# Mutating a minibinder against an SCP2 domain-containing protein

The target is an SCP2 domain-containing protein from unclassified Chloroflexota.

Target sequence: MAEELTIEELMKRMPKAFLPEKAQGVEAVIQFHFTGGEAGDWYAAIAGGACSVDRGRRDNPTLAVTVDEQDWISIIGGKLNAMSAFAEQRLKLKGDLGLAMKMMGYFKL

Starting binder sequence: MAEDFEKGFKMLLAVIDKKEYKRKFRKLYKKHMKKLKKLEKTDPKAADKFFDEAAAALMEFVQEYGKEKRKNQ

The two are predicted to dock like this:
Amino acid sequence: MAEELTIEELMKRMPKAFLPEKAQGVEAVIQFHFTGGEAGDWYAAIAGGACSVDRGRRDNPTLAVTVDEQDWISIIGGKLNAMSAFAEQRLKLKGDLGLAMKMMGYFKL
Amino acid sequence: MAEDFEKGFKMLLAVIDKKEYKRKFRKLYKKHMKKLKKLEKTDPKAADKFFDEAAAALMEFVQEYGKEKRKNQ
């Protein structure tokens, strides 16, 4: 039973998947640049044990992620391995790569 | 802290398919893990900072591996 997901749906679900106990004391802004469609720019802000997301750009993000919309949907849906996509330059990361490694534990699968 | 580093290492290692690069990556990991464990016991603030540097080193290795793999296509 395939369910079609949009970037908007995935980003709006991110705060609900957030595990505050894993990110204590973390203050970060993750900027997403989605390509290949209409989603555009989104950011996630982690501060005070909370995660929020919204459309747009933030100045000086801690980490910037550039990825095709369909690749991101496939990663979240478990069809594309995130580390493989990173190695293949499909998931492009710029900034605090240490944060990138730690972030994997901040969210429920 | 050491658990997160090991988890990240294992996930990244799985995407390296060439024996020589796996060997180099394991060596890089062991060097950083040894220092991380020592710092966790002696200087937790330094361990936090070193974790960021060590994680970046592993991620950069995999990124360069991916670039090299494409060049040799």
């Amino acid at each position: 039973m395939a369910e079609e997901l949009t970037i908007e749906e995935l980003m709006k679900r991110m705060p609900k998947a957030f595990l505050p106990e894993k990110a204590q004391g973390v203050e970060a802004v993750i900027q997403f640049h989605f390509t290949g469609g209409e989603a555009g720019d989104w950011y996630a802000a982690i501060a005070g044990g909370a995660c929020s997301v919204d459309r747009g750009r933030r100045d000086n993000p801690t980490l910037a992620v550039t990825v095709d919309e369909q690749d991101w949907i496939s990663i979240i849906g478990g069809k594309l391995n995130a580390m493989s996509a990173f190695a293949e330059q499909r998931l492009k990361l710029k900034g605090d790569l240490g944060l990138a490694m730690k972030m994997m534990g901040y969210f429920k699968l | 802290m050491a658990e997160d580093f090991e988890k990240g290492f294992k996930m990244l290692l799985a995407v390296i398919d060439k024996k020589e690069y796996k060997r180099k990556f394991r060596k890089l990991y062991k060097k950083h893990m040894k220092k991380l464990k020592k710092l966790e016991k002696t200087d937790p603030k330094a361990a936090d900072k070193f974790f960021d540097e060590a994680a970046a080193a592993l991620m950069e290795f995999v990124q360069e591996y991916g670039k090299e793999k494409r060049k040799n296509q």

Nothing here was measured: all structures and effects on binding are computed predictions.

## 1. F5H/R70E

Problem: Is F5H/R70E predicted to be favourable or unfavourable for binding?

Solution: Unfavourable, so the starting design remains the parent. On the binder's first helix, H5 rests against target M101, which F5 only grazes. On its third helix, position 70 trades a faint contact with target Q89 for one with E88, and binder V62 loses target F86. Bringing two glutamates together may be costly, but the mutations' effects cannot be separated.

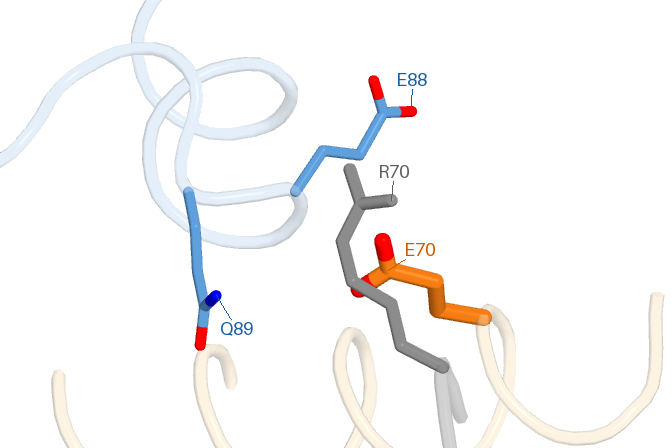
R70E near target E88 and Q89, with the old side chain gray, the new one orange and target residues blue. These views use one predicted model apiece and draw its polar contacts as dashes; the description keeps to bonds found in a majority of the models.

## 2. V15K/A56S/M59I

Problem: Should V15K/A56S/M59I go into the affinity-maturation round?

Solution: No; predicted binding falls sharply, and no reliable complex emerges. In the parent, binder V15 lies against target M83 and S84, A56 brushes L97 and G98, and M59 reaches F86, L97 and M101. A charged lysine may suit its largely nonpolar site poorly, and branched isoleucine may lack methionine's reach. Without a trustworthy structure, both remain guesses.

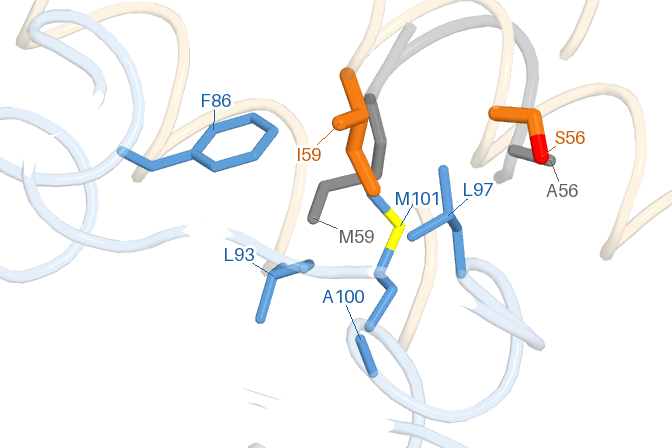
M59I and A56S with target F86, L97 and M101.

## 3. A55V/A56V

Problem: Before I order A55V/A56V, is it expected to hurt binding?

Solution: No, it looks essentially neutral, and the parent stays. Binder A55 touches target M101, while the larger V55 also reaches L97 and G98. V56 remains marginal. Meanwhile, binder L58 and M59 lose M101, and binder D52 loses its salt bridge to target K102. Gains and losses seem to cancel.

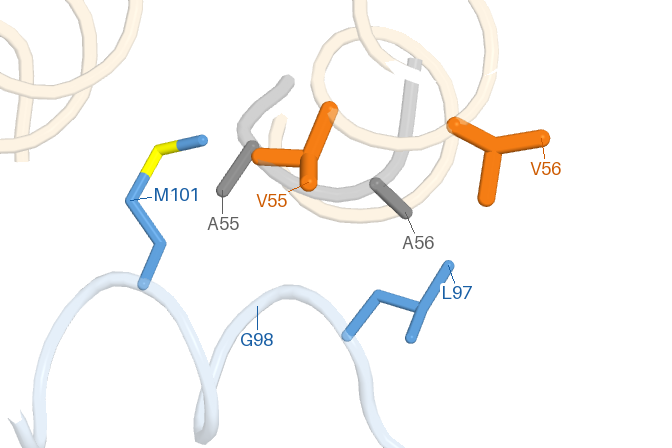
A55V and A56V beside target L97, G98 and M101.

## 4. D52H/Q63R

Problem: With D52H/Q63R, would the modelled complex be more or less stable?

Solution: More stable, and this variant becomes the parent. Binder D52 forms a salt bridge with target K102 but sits close to another negative charge, target D96. H52 gives up the bridge, hydrogen-bonds to D96 and rests on G98. Binder R63 leans on target F86 as Q63 does, and binder E60 gains L97. Replacing repulsion with a hydrogen bond is a plausible explanation, though neither mutation is tried alone.

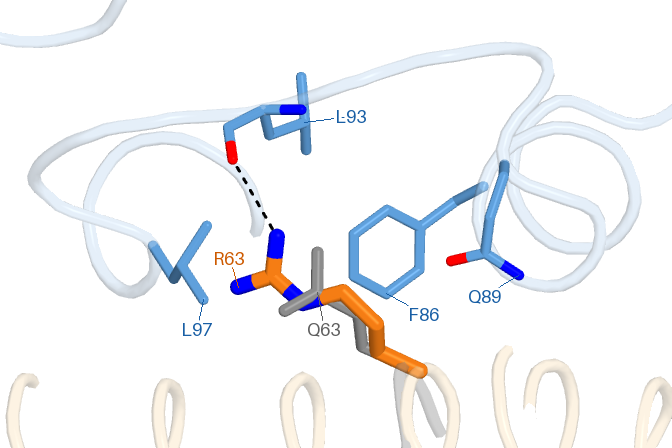
Q63R with target F86, Q89, L93 and L97.

## 5. F9Y/E60K/V62G

Problem: Do the predictions make F9Y/E60K/V62G favourable or unfavourable?

Solution: Unfavourable. Binder position 9 has no consistent target contact with either ring, and K60 meets target L97 just as E60 does. The clearest change is at binder position 62, where valine covers target F86 and A87 but glycine only skims A87. Glycine also tends to destabilize helices, making V62G the likeliest cause.

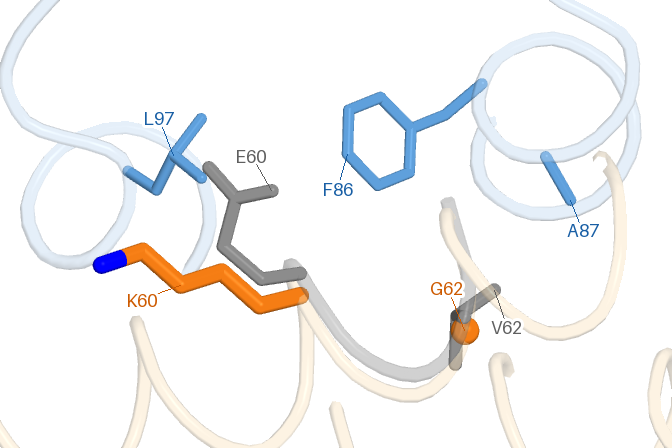
V62G and E60K near target F86, A87 and L97.

## 6. M1D/H52N/R63Q

Problem: Does M1D/H52N/R63Q belong in affinity maturation?

Solution: No; it is predicted to undermine binding. Binder position 1 makes no lasting contact either way. N52 keeps target G98 but hydrogen-bonds to K102 instead of D96. Q63 keeps target F86 and adds a hydrogen bond to Q89, while binder E60 loses L97. The new bonds do not rescue the variant, which hints that D96 is the more valuable partner for position 52.

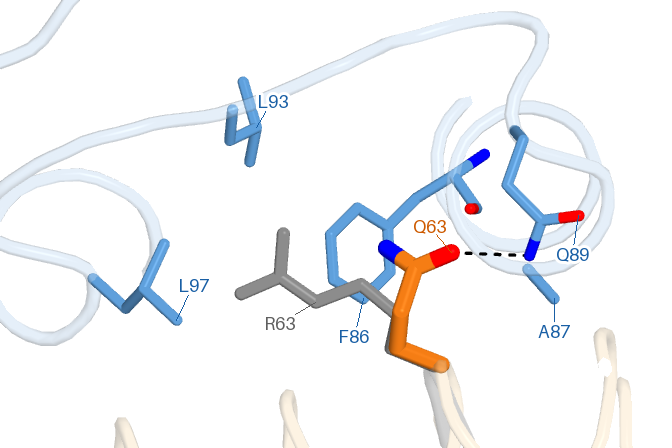
R63Q with target F86, A87 and Q89.

## 7. M11E/L12F/A55L

Problem: If I put M11E/L12F/A55L on the order sheet, should I expect binding to suffer?

Solution: Yes, predicted binding suffers badly. Binder M11 nestles against target M83 and M104, whereas E11 exchanges both for a hydrogen bond to N81. F12 retains the leucine's contact with M83. L55 spreads across target L97, G98 and M101, but binder L58 loses M101 and E60 loses L97. A charge beside the methionines, crowding at position 55, or both could be responsible.

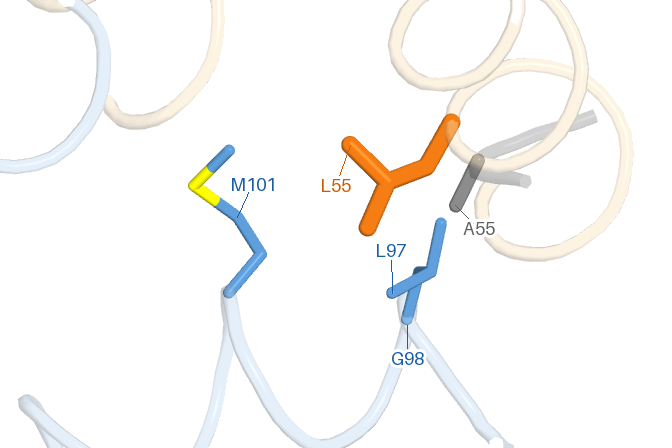
A55L against target L97, G98 and M101.

## 8. E60D/R63Y

Problem: Would E60D/R63Y make the computed complex more or less stable?

Solution: Less stable. Aspartate is one carbon shorter than glutamate, and binder D60 hardly reaches the target L97 that E60 rests on. Y63 keeps target F86 and hydrogen-bonds to Q89, but binder V62 loses A87. The lost nonpolar contact may outweigh the new bond.

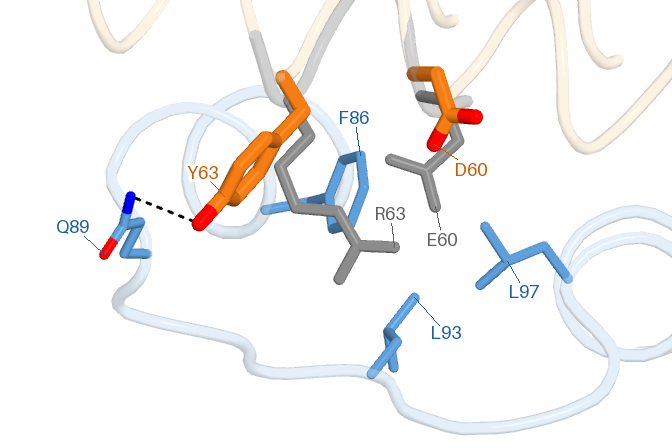
R63Y and E60D near target F86, Q89 and L97.

## 9. H52R/A56L

Problem: Is the predicted effect of H52R/A56L favourable or unfavourable?

Solution: Unfavourable. Arginine might seem a natural partner for target D96, yet binder R52 only grazes it, giving up histidine's hydrogen bond and its contact with G98. The long side chain may simply overshoot. L56 engages target L97 no better than alanine, and binder E60 loses that residue.

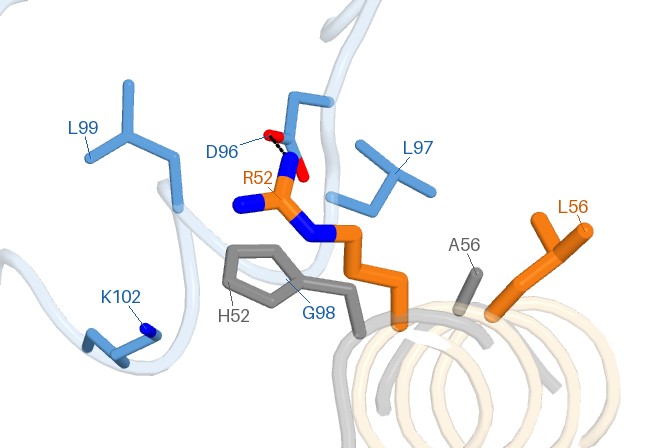
H52R and A56L with target D96, L97 and G98.

## 10. M59G/V62S/G66T

Problem: Should affinity maturation include M59G/V62S/G66T?

Solution: No; modelled binding is much weaker. Binder M59 spans target F86, L97 and M101, while G59 scarcely meets the first two and misses the third. S62 loses F86 and most of its contact with A87. T66 settles on target A87 and hydrogen-bonds to its backbone, but that probably cannot replace two hydrophobic side chains at the centre of the interface.

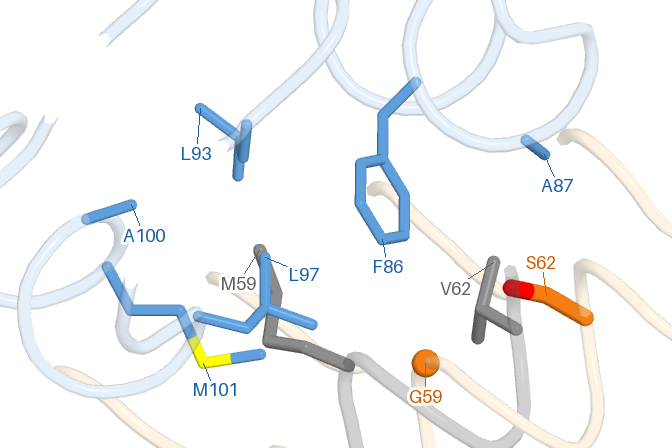
M59G and V62S facing target F86, A87, L97 and M101.

## 11. H52S/E60Y

Problem: Before H52S/E60Y is ordered, do the predictions say it harms binding?

Solution: No, it is about neutral, and the parent is unchanged. Binder S52 gives up target G98 but preserves the hydrogen bond to D96, suggesting that a small hydroxyl can stand in for histidine. Y60 lies on target L97, as glutamate does. Elsewhere, binder F51 gains target M101, while L58 loses it and V62 loses A87.

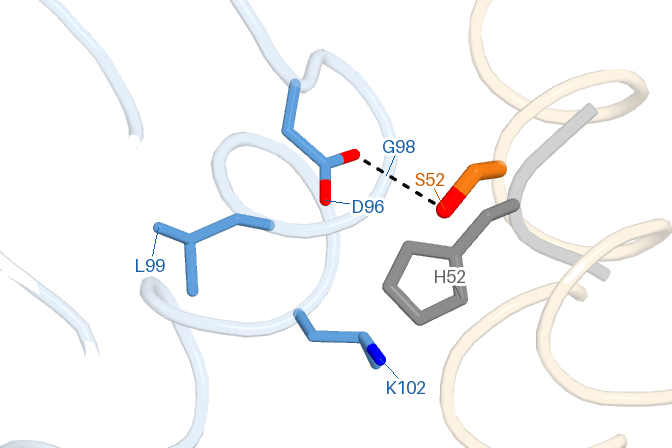
H52S with target D96, G98 and K102.

## 12. M11Q/H52S/G66V

Problem: Would M11Q/H52S/G66V raise or lower the complex's predicted stability?

Solution: Raise it, and all three mutations pass into the new parent. Binder Q11 loses target M104 but, unlike the earlier glutamate, stays on M83. S52 again bonds to D96. Where G66 only brushes target A87, V66 sits against A87 and E88, although binder L58, E60 and V62 lose contacts. Valine adds nonpolar surface and should stiffen the helix relative to glycine, making it a plausible, unproven source of the gain.

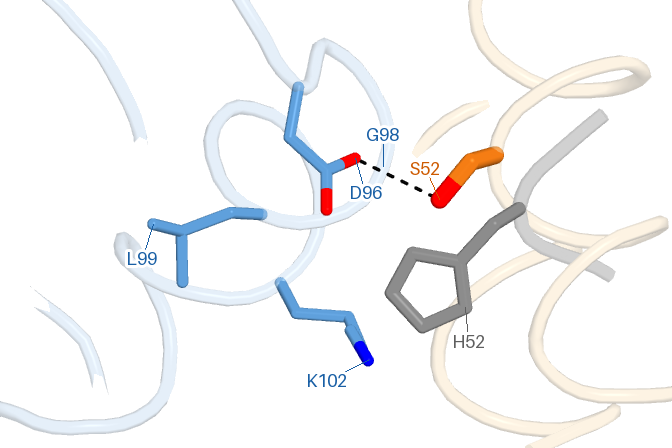
H52S beside target D96, G98, L99 and K102.

## 13. A55I/M59Q

Problem: Is A55I/M59Q expected to be favourable or unfavourable for binding?

Solution: Strongly unfavourable, with no convincing bound structure. In the parent, binder A55 touches target M101, and M59 contacts M83, F86, L97 and M101. Glutamine is about as long as methionine but would put a polar amide among those oily side chains. Isoleucine may also crowd position 55, although valine is tolerated there in variant 3.

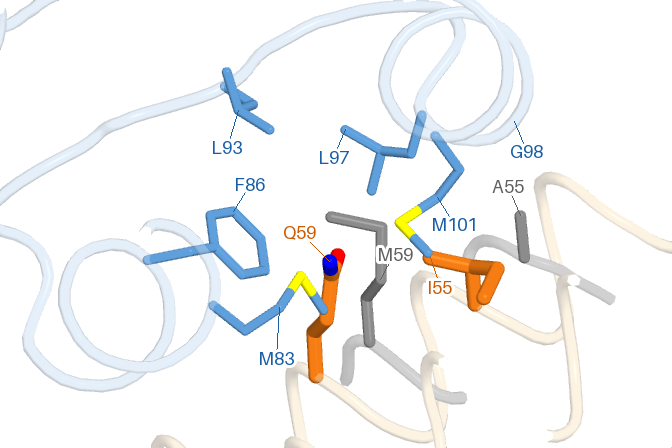
M59Q and A55I with target M83, F86, L97 and M101.

## 14. E60Y/R63Q

Problem: Should E60Y/R63Q be taken into affinity maturation?

Solution: Yes; it is predicted to boost binding and becomes the parent. Binder E60 has no stable contact in the outgoing parent, while Y60 covers target F86 and L97. Q63 keeps arginine's contacts with F86 and A87, adds Q89 and hydrogen-bonds to the F86 backbone. E60Y has already appeared in a neutral variant and R63Q in a worse one, so their value may depend on each other or on the surrounding residues.

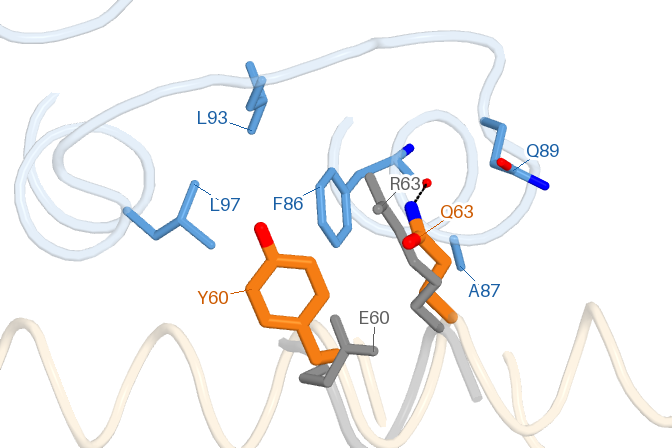
R63Q and E60Y near target F86, A87, Q89 and L97.

## 15. L12E/F51I

Problem: Before I add L12E/F51I to the order, is it predicted to hurt binding?

Solution: Yes, severely. Binder F51 lies across target G98, M101 and K102, whereas I51 makes only a glancing contact with G98. Isoleucine is hydrophobic too, but apparently lacks the ring's reach. Binder E12 still meets target M83, now placing a charge where leucine offers a nonpolar surface. Either change could be costly.

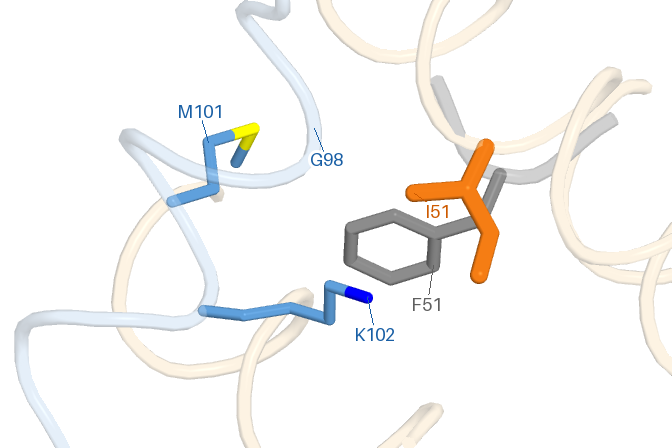
F51I with target G98, M101 and K102.

## 16. S52Y/R70N

Problem: With S52Y/R70N in the binder, would the modelled complex be more or less stable?

Solution: Far less stable, and no dependable binding arrangement is found. In the parent, binder S52 hydrogen-bonds to target D96, while R70 rests on E88 and bonds to its backbone. Tyrosine may carry its hydroxyl too far out, and asparagine may be too short to replace arginine, but there are no reliable contacts to confirm either idea.

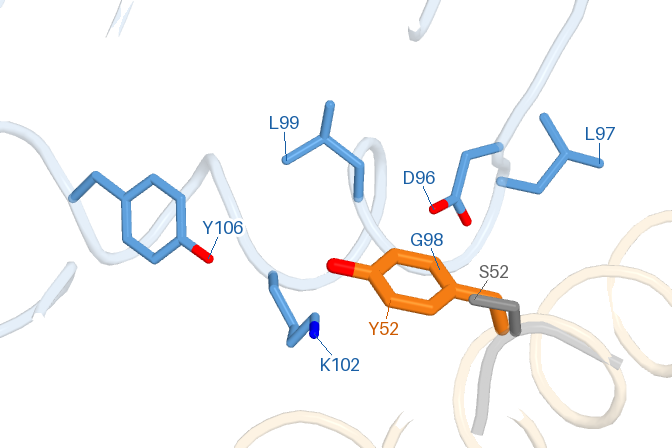
S52Y near target D96, G98 and K102, with the variant overlaid on the parent's pose.

## The final design and the target's preferences

Variant 14 is the best overall, with a confidently modelled interface and much better predicted binding than the start. Its net mutations are M11Q/D52S/E60Y/G66V, as position 63 has returned to glutamine.

Final binder sequence: MAEDFEKGFKQLLAVIDKKEYKRKFRKLYKKHMKKLKKLEKTDPKAADKFFSEAAAALMYFVQEYVKEKRKNQ

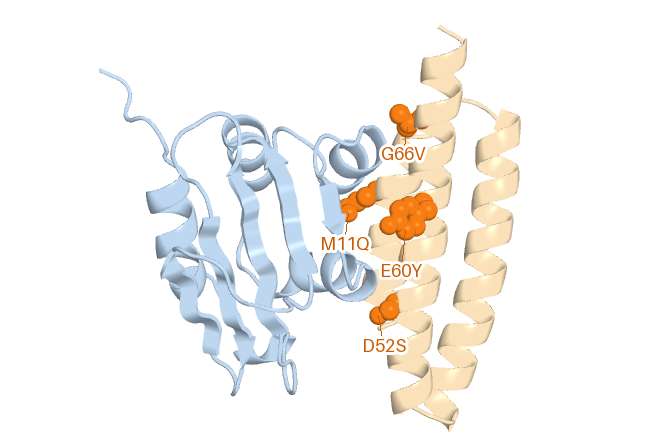
The final complex, with the target pale blue, the binder pale orange and side chains that differ from the start as orange spheres.

The predictions favor a binder that covers the target's hydrophobic M83, F86, L97 and M101, mainly with its third helix. Binder M59 touches all four, and every variant replacing it fares far worse, though always alongside other mutations. Around it, the preference is for aromatic rings at binder positions 51 and 60, a small residue at 55, and valine at 66 against target A87 and E88. On the first helix, uncharged Q11, L12 and V15 cover target M83 and S84.

At the edges, the predictions favor well-placed hydrogen bonds: serine or histidine at binder position 52 for target D96, glutamine at 63 for the F86 backbone when Y60 is present, and arginine at 70 for the E88 backbone.

They argue against charges at binder positions 11, 12 and 15, leucine or isoleucine at 55, arginine or tyrosine at 52, and shrinking F51, M59 or V62. Since every variant combines mutations, these preferences are inferred from patterns across the variants.